Biochemist: The target is an adhesin from Bacillales, possibly a single domain of it: MKITEVAENKLLEMIKENGAQGIRFYFAGQGCCGPQLGVSLDSPETTDKVLMINKIQVAMDERVQDMTEAVVIDFTEGGLVLSGLPEQNC

The starting nanobody is: QVQLQESGGGLVQAGGSLRLSCTTSGFSFRYFTTSWFRQAPGEEREFVGAISSYGGSTDYADSVKGRFTISRDNAKNTFYLQMNSLKTEDTAVYYCAASLFNDLRSPALVSYWGQGTQVTVSS

A model of the two together, with the target as the first chain:
């Protein structure tokens, strides 16, 4: 997983304003195309993999950890964007 | 404590109108993209429309374009779905949602979901 400098600066602002510790990748359920993930500002769960990407604390549910390996978080004109999720056959 | 609560659902005749509201608390609303999804019995949750946090860009499912309008009021931490020219096909549970990311159409990457409100359109 990578977080661009622009995205990191924006996430730090959002984390501070929400009083959060970082971001969390959670398991959002099983979709027709495979596992679905979500991202929130919630605190880590006890079973999460927790790591630092640059200055950002990132917690990951074990069920979605492998899906995030190639993820890139960026910030564009429209806001935060996420790319590099595994392609799904749907 | 994050909360999203839908209101304004109910029974309406075809051709009628409803306005749904989603009142939010417990997060910095202005940073989040906000959206509406719906789910009919036995079907997957379907995108209805979204409004971005930055620039106020909107997107709508083809099935509702020209009939539904999304708006938001950052001062009230609330966003809305105005539904006009309702059809029986619009019958569903409607969910509001908030996301950190500007991916308007996907239920993936949603940060927080509401509990849902029933909309029933009779002929």
């Amino acid at each position: 997983m990578k977080i661009t400098e622009v995205a990191e600066n924006k996430l730090l602002e959002m984390i501070k304003e929400n009083g959060a510790q970082g971001i969390r990748f959670y398991f959002a359920g099983q979709g027709c195309c495979g596992p679905q993930l979500g991202v929130s500002l919630d605190s880590p769960e006890t079973t999460d993999k927790v790591l630092m990407i640059n200055k950002i604390q990132v917690a990951m549910d074990e069920r979605v950890q492998d899906m995030t390996e190639a993820v890139v978080i960026d910030f564009t004109e429209g806001g935060l964007v996420l790319s590099g999720l595994p392609e799904q056959n749907c | 404590q994050v909360q999203l609560q839908e209101s304004g659902g109910g029974l309406v005749q075809a051709g009628g109108s409803l306005r749904l509201s989603c009142t939010t608390s417990g997060f910095s609303f202005r940073y989040f993209t906000t959206s509406w999804f719906r789910q009919a019995p036995g079907e997957e949750r379907e995108f209805v429309g979204a409004i971005s946090s930055y620039g106020g860009s909107t997107d709508y499912a083809d099935s509702v374009k020209g009939r539904f309008t999304i708006s938001r009021d950052n001062a009230k931490n609330t966003f809305y779905l105005q539904m006009n020219s309702l059809k029986t096909e619009d019958t569903a549970v409607y969910y509001c949602a908030a996301s950190l990311f500007n991916d308007l159409r996907s239920p993936a990457l949603v940060s927080y979901w509401g509990q849902g409100t029933q909309v029933t359109v009779s002929s």

Structural biologist: Every structure and binding effect we discuss is inferred by computation, not measured.

Biochemist: What do the binder changes Leu109Arg and Val110Gly do?

Structural biologist: In CDR3, Leu109 rests against target Leu82, and Val110's backbone hydrogen-bonds to target Tyr26. The predicted effect is negative, so the starting design remains the incumbent. No reliable pose emerges, but arginine may suit that greasy spot poorly, and glycine may loosen the loop.

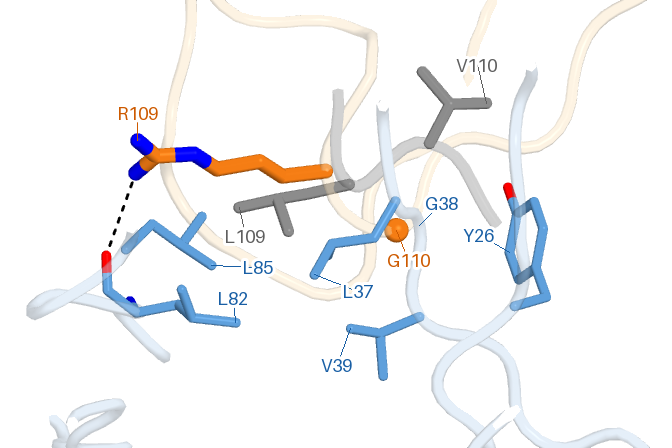
Leu109Arg and Val110Gly near target Tyr26 and Leu82, with old side chains gray, new ones orange and target residues blue. Each close-up shows one of several predicted models, with close polar atoms joined by dashes; the text goes by what most predictions agree on, which may be fewer bonds.

Biochemist: And Phe101Leu with Asn102Val?

Structural biologist: Phe101 sits among target Val39, Ile73, Leu80, Val81 and Leu82, while Asn102 hydrogen-bonds to the target backbone at Gly78 and Leu80. This design is less likely to bind, by the model. Leucine no longer reaches Ile73 or Val81, and valine keeps only the backbone bond to Leu80, though it touches Gly79 through Val81. Either loss could matter.

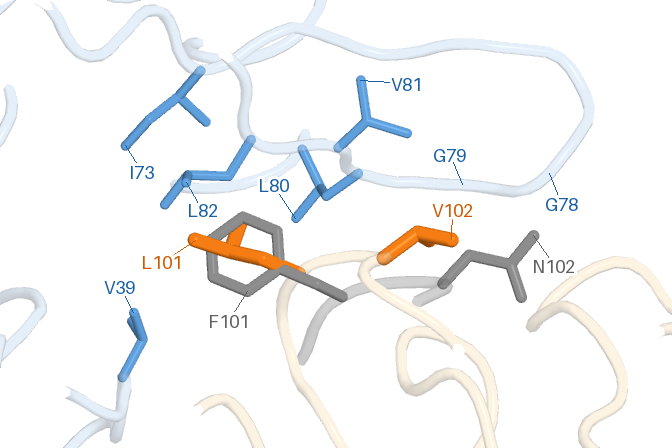
Phe101Leu and Asn102Val with target Val39, Ile73 and Gly78 through Leu82.

Biochemist: What about Arg30Glu in CDR1 and Tyr54Asp in CDR2?

Structural biologist: Arg30 forms a salt bridge with target Glu17; Tyr54 hydrogen-bonds to target Lys10 and touches Phe75, Gly78 and Gly79. The predicted effect is neutral, and the incumbent stays. Neither new residue holds a lasting contact, suggesting those interactions are dispensable.

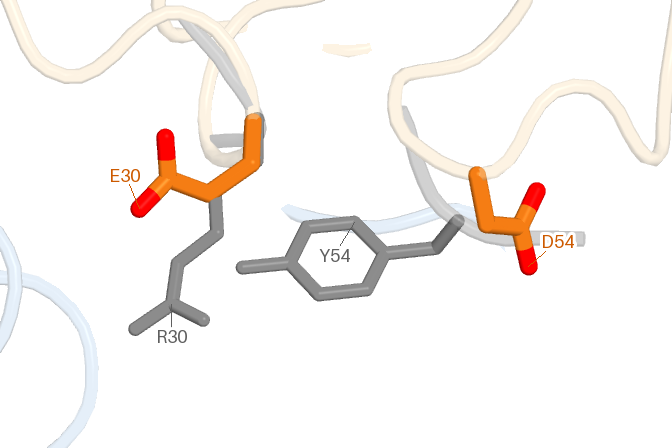
Arg30Glu and Tyr54Asp, with the old binder laid onto the new pose.

Biochemist: How do Phe32Met and Tyr54His fare?

Structural biologist: Phe32, in CDR1, leans on target Leu41, and Tyr54 lies by target Lys10. Binding becomes less likely, by the model, with no dependable pose. Since Tyr54 appears replaceable, losing Phe32's ring is a plausible cause, though histidine could contribute.

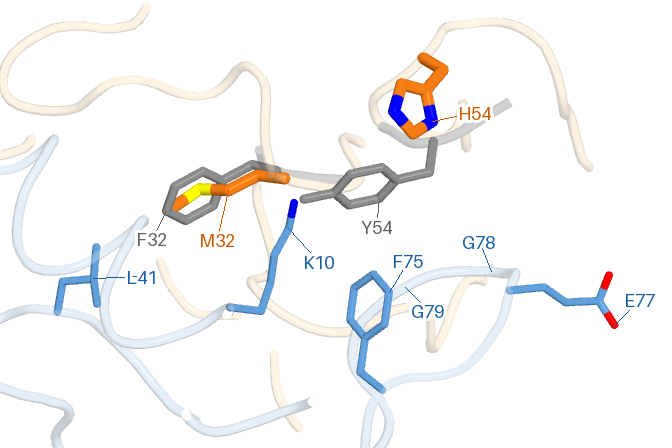
Phe32Met and Tyr54His near target Leu41, Lys10 and Phe75.

Biochemist: What happens with Asn102Pro and Tyr112Ile?

Structural biologist: Asn102 pairs backbone to backbone with target Leu80. Tyr112, also in CDR3, touches target Ser40 and hydrogen-bonds to Leu41's backbone. The predicted effect is strongly negative. The pose is uncertain, but proline lacks a backbone amide hydrogen and isoleucine lacks a hydroxyl, so both attachments may fail.

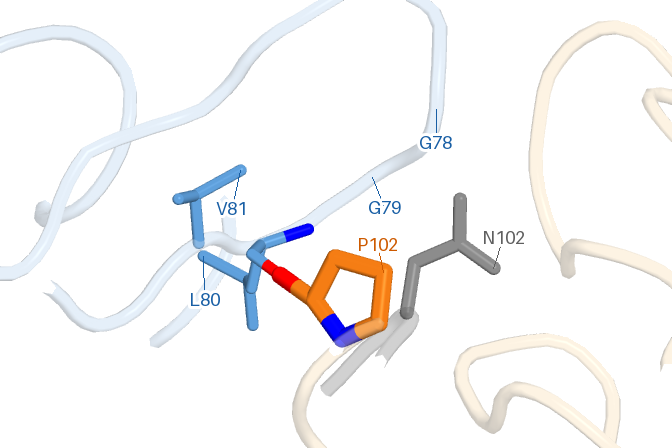
Asn102Pro beside target Gly78 through Val81.

Biochemist: And Ser28Asn with Asn102Asp?

Structural biologist: Ser28, in CDR1, hydrogen-bonds to target Asn18, and Asn102's side chain to target Gly78's backbone. The model finds this design far less likely to bind and cannot place it reliably. Aspartate cannot donate a hydrogen bond and may repel backbone carbonyls, though its effect isn't isolated.

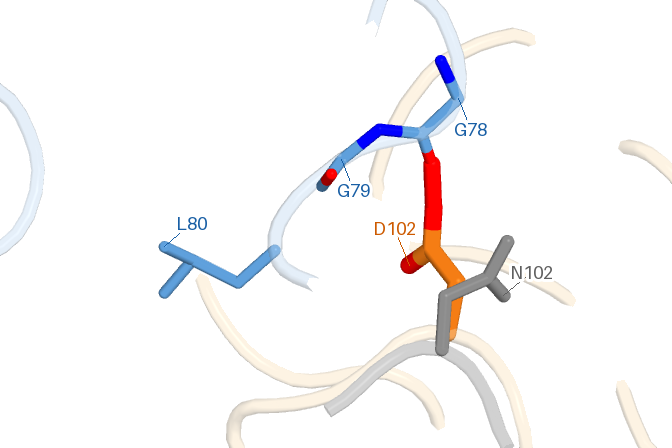
Asn102Asp beside target Gly78, Gly79 and Leu80.

Biochemist: What do Tyr54Glu and Val110Ile give?

Structural biologist: Tyr54 contacts the target around Lys10 and Phe75; Val110 bonds to target Tyr26. Predicted binding is about unchanged, so neither is kept. Isoleucine preserves that bond, which needs only its backbone. Glu54 has no steady partner, and binder Asn102 lets go of target Gly78 at no evident cost.

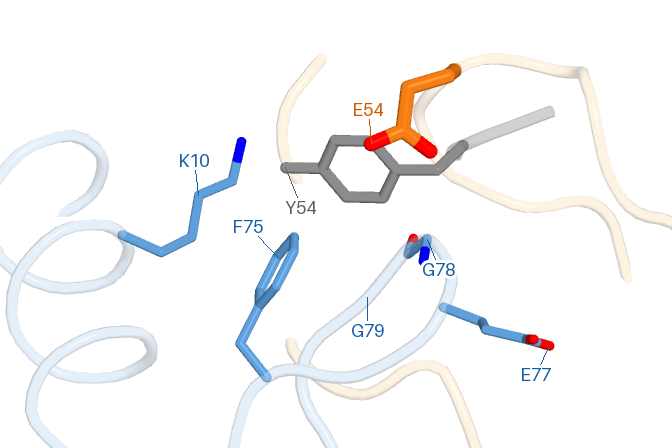
Tyr54Glu near target Lys10, Phe75 and Gly78.

Biochemist: How about Tyr31Val and Tyr54Arg?

Structural biologist: Tyr31, in CDR1, lies along a target helix, touching Lys10 and Met14 and hydrogen-bonding to Glu13 and Glu17. Binder Tyr54 also meets Lys10. Here the predicted effect is negative, without a trustworthy pose. Valine may cover the helix poorly, or arginine may repel the lysine.

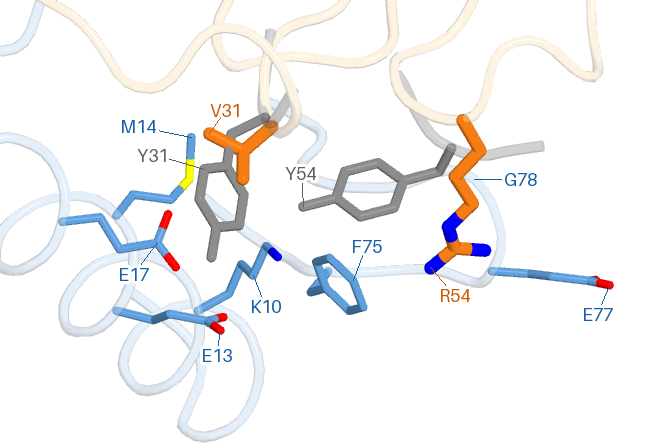
Tyr31Val and Tyr54Arg with target Lys10, Glu13, Met14 and Glu17.

Biochemist: And Phe29Leu with Ala108Gln?

Structural biologist: Phe29 has no steady target contact, and Ala108, in CDR3, only grazes target Gln36 and Leu37. The predicted effect is positive, making this the incumbent. Gln108 hydrogen-bonds to Gln36, and binder Ser28 trades a bond to target Asn18 for one to Glu17. Glutamine's reach probably helps, though Leu29, still out of contact, could act indirectly.

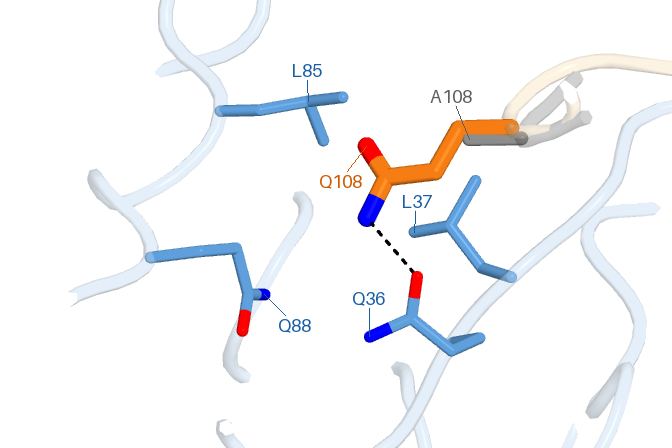
Ala108Gln near target Gln36, Leu37 and Leu85.

Biochemist: From there, what about Pro107Gln and Leu109Gly?

Structural biologist: Pro107 has no lasting contact; Leu109 touches target Leu82 and pairs with target Leu37's backbone. This design is far more likely to bind, by the model, and becomes the incumbent. Gly109 keeps the pairing, Gln107 brushes Leu37, and Gln108 now bonds to Leu37's backbone and meets target Leu85. Framework Glu44 also reaches target Cys32. Removing a rigid proline and a bulky leucine may let CDR3 settle along the strand, but their shares can't be separated.

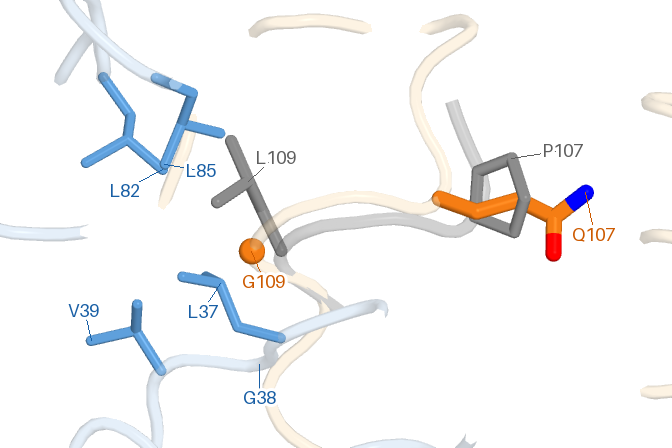
Pro107Gln and Leu109Gly near target Leu37, Leu82 and Leu85.

Biochemist: What comes of Ser28Lys and Ser53Ala?

Structural biologist: Ser28's backbone bonds to target Asn18, while Ser53, in CDR2, has no stable target partner. The predicted effect is positive, and both join the incumbent. Lysine keeps the bond and lays its long side chain against Asn18, which may explain the gain; Ala53 stays uninvolved in contacts. Elsewhere, binder Tyr112 gains a hydrogen bond to target Asp42, and the Cys32 contact disappears.

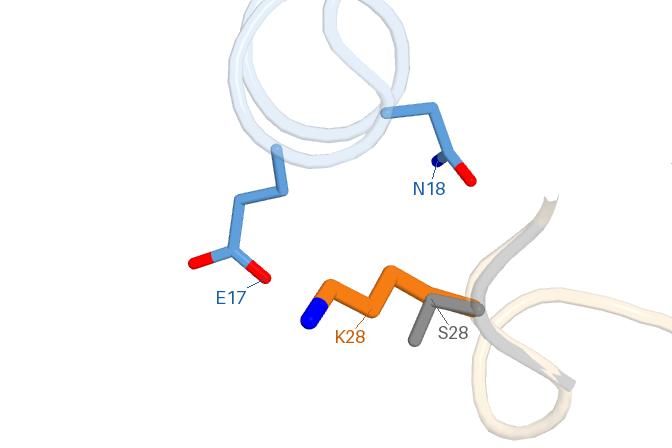
Ser28Lys beside target Glu17 and Asn18.

Biochemist: And Asn102Val with Leu104Arg?

Structural biologist: Asn102 bonds to target Gly78 and Leu80; Leu104 makes no steady contact. By the model, binding is less likely than for the incumbent. Valine keeps the Leu80 pairing but loses the Gly78 bond, and arginine finds no partner. A branched, nonpolar residue may suit this target loop poorly.

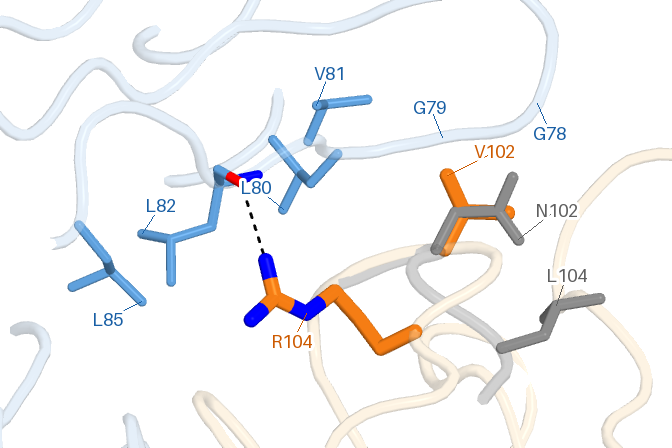
Asn102Val and Leu104Arg near target Gly78 through Leu82.

Biochemist: What do Arg30His and Tyr31His do?

Structural biologist: Arg30 pairs with target Glu17, and Tyr31 contacts target Glu13, Met14 and Glu17. The prediction is essentially level, leaving the incumbent in place. Both histidines hydrogen-bond to Glu17, and His31 still covers Met14, so another polar ring seems adequate.

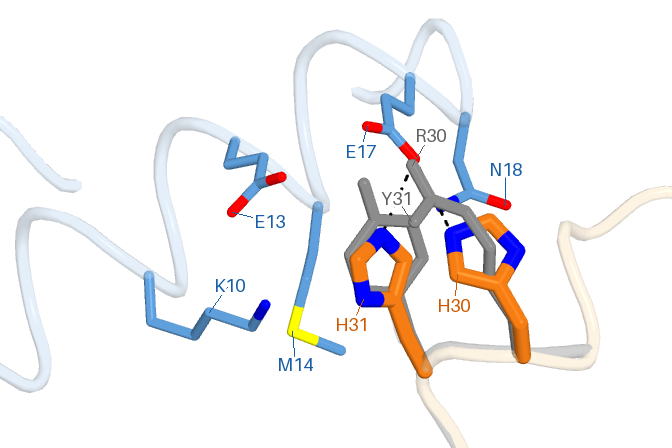
Arg30His and Tyr31His with target Glu13, Met14 and Glu17.

Biochemist: How do Thr33Ala and Asn102Val compare?

Structural biologist: Thr33, in CDR1, lacks a steady contact, while Asn102 holds target Gly78 through Leu80. The predicted effect is negative. Ala33 gains no contact, valine again loses the Gly78 bond, and binder Arg30 and Tyr31 lose their bonds to target Glu17. Valine's recurrence makes it the suspect, although it always comes with another change.

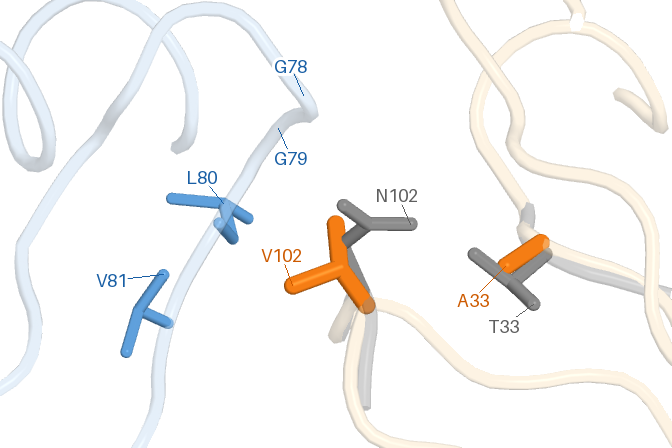
Thr33Ala and Asn102Val, with target Gly78 through Val81.

Biochemist: What about Leu100Val and Ser111Trp?

Structural biologist: In CDR3, Leu100 touches target Leu41; Ser111 touches target Ser40 and bonds to Tyr26 and Val39's backbone. Binding is far less likely, by the model. Valine shifts to target Met14 and Leu80. Tryptophan spreads over target Met14, Ile23 and Val39 through Leu41, but loses the Val39 bond. Extra bulk may disturb a close fit that favors a small hydroxyl.

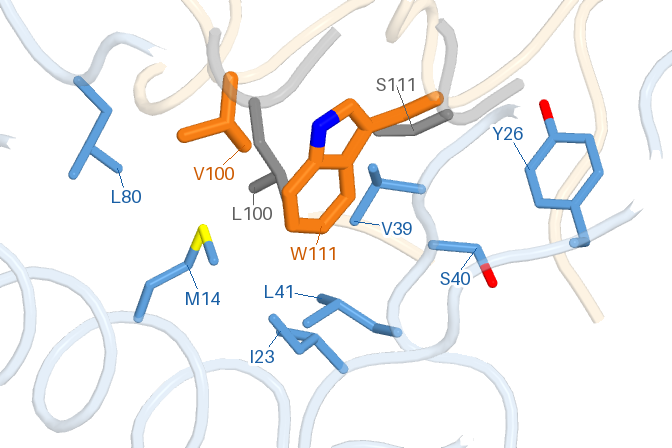
Leu100Val and Ser111Trp among target Met14, Ile23, Val39 and Leu41.

Biochemist: And Lys28Arg with Arg30Tyr?

Structural biologist: Lys28 contacts target Asn18, and Arg30 bridges to target Glu17. The predicted effect is neutral, so the incumbent stands. Tyr30 makes no lasting contact, but Arg28 takes over the salt bridge while holding Asn18, possibly compensating.

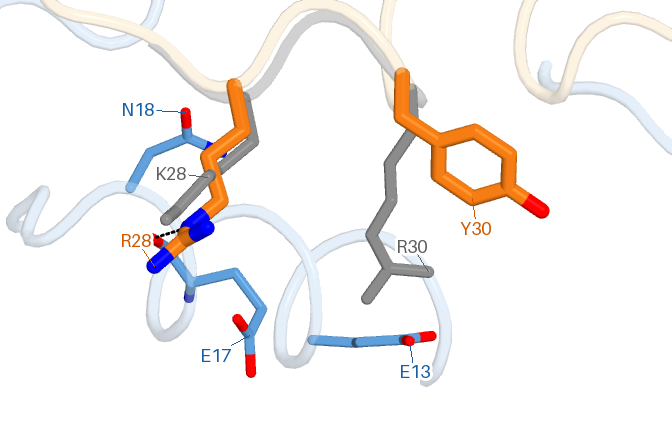
Lys28Arg and Arg30Tyr near target Glu13, Glu17 and Asn18.

Biochemist: What happens with Phe101His and Gly109Asp?

Structural biologist: Phe101 occupies the target's hydrophobic patch around Val39 and Leu80, and Gly109 pairs with target Leu37. The predicted effect is strongly negative, and no convincing pose results. Both changes would put polar groups near nonpolar side chains, where shedding water is probably costly.

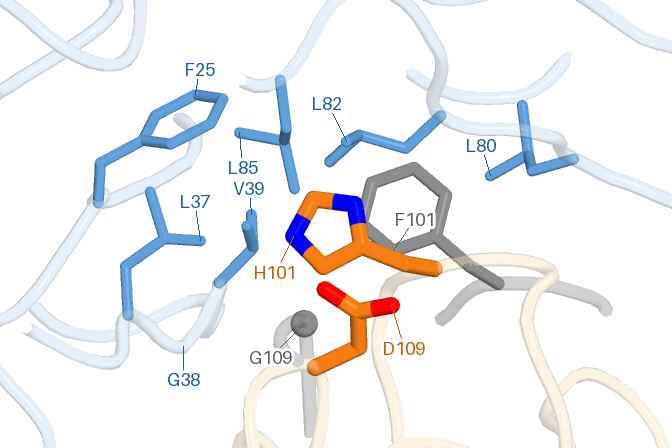
Phe101His and Gly109Asp laid onto the earlier design's pose, near target Leu37, Val39, Leu80 and Leu82.

Biochemist: And Phe27Met with Phe101Leu?

Structural biologist: Phe27, in CDR1, just brushes target Asn18, while Phe101 fills that same patch. The model makes this design far less likely to bind. Methionine still skims Asn18, but leucine retains only target Leu80 and Leu82, and binder Gln108 loses its hold on target Leu37 and Leu85. An underfilled patch is the likeliest reason, though Met27 could alter its own loop.

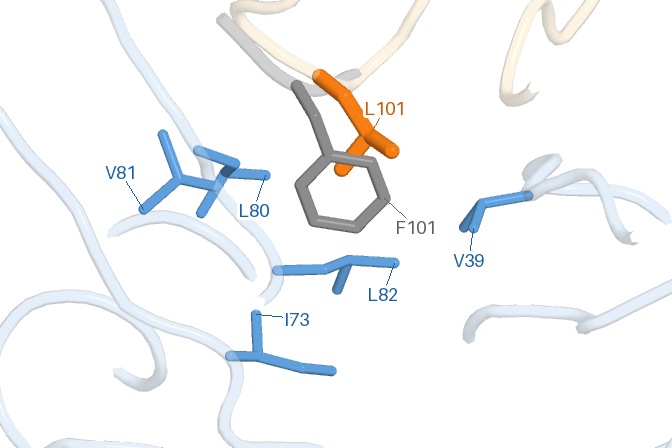
Phe101Leu with target Val39, Ile73 and Leu80 through Leu82.

Biochemist: Which design comes out best overall?

Structural biologist: The one carrying Ser28Lys, Phe29Leu, Ser53Ala, Pro107Gln, Ala108Gln and Leu109Gly. Its interface is confidently predicted, and by the model it is far more likely to bind than the start: QVQLQESGGGLVQAGGSLRLSCTTSGFKLRYFTTSWFRQAPGEEREFVGAISAYGGSTDYADSVKGRFTISRDNAKNTFYLQMNSLKTEDTAVYYCAASLFNDLRSQQGVSYWGQGTQVTVSS

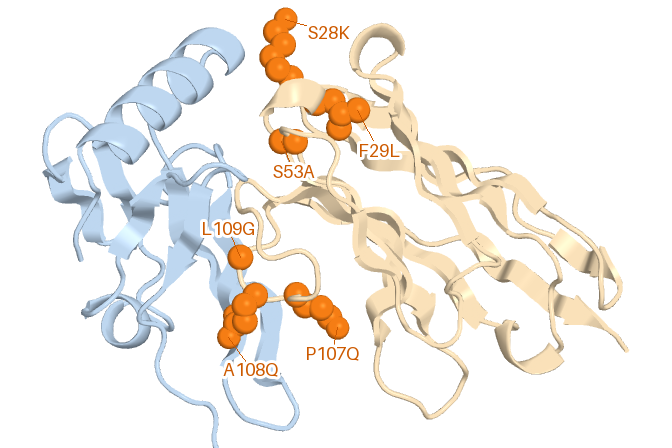
The whole final complex, target pale blue and binder pale orange, with side chains that differ from the start as orange spheres.

Biochemist: So what does this target want from a binder?

Structural biologist: The predictions favor a CDR3 fitted closely to the target's strands. That means phenylalanine at binder position 101 for the hydrophobic patch, asparagine at 102 beside target Gly78 through Leu80, and serine at 111 and tyrosine at 112 for hydrogen bonds to the target backbone. They also favor glutamines at 107 and 108 with glycine at 109, alongside target Leu37.

In CDR1, they favor a long, basic residue at 28 against target Asn18, a polar ring at 31 over target Met14 and Glu17, and probably phenylalanine at 32. Binder positions 30 and 54 look more forgiving, although designs with histidine or arginine at 54 fall behind.

Because the changes come in pairs, each preference is an inference. With that caution, the predictions disfavor a smaller or polar residue at 101, proline, aspartate or valine at 102, charge at 109, and bulk at 111, even when it adds contacts.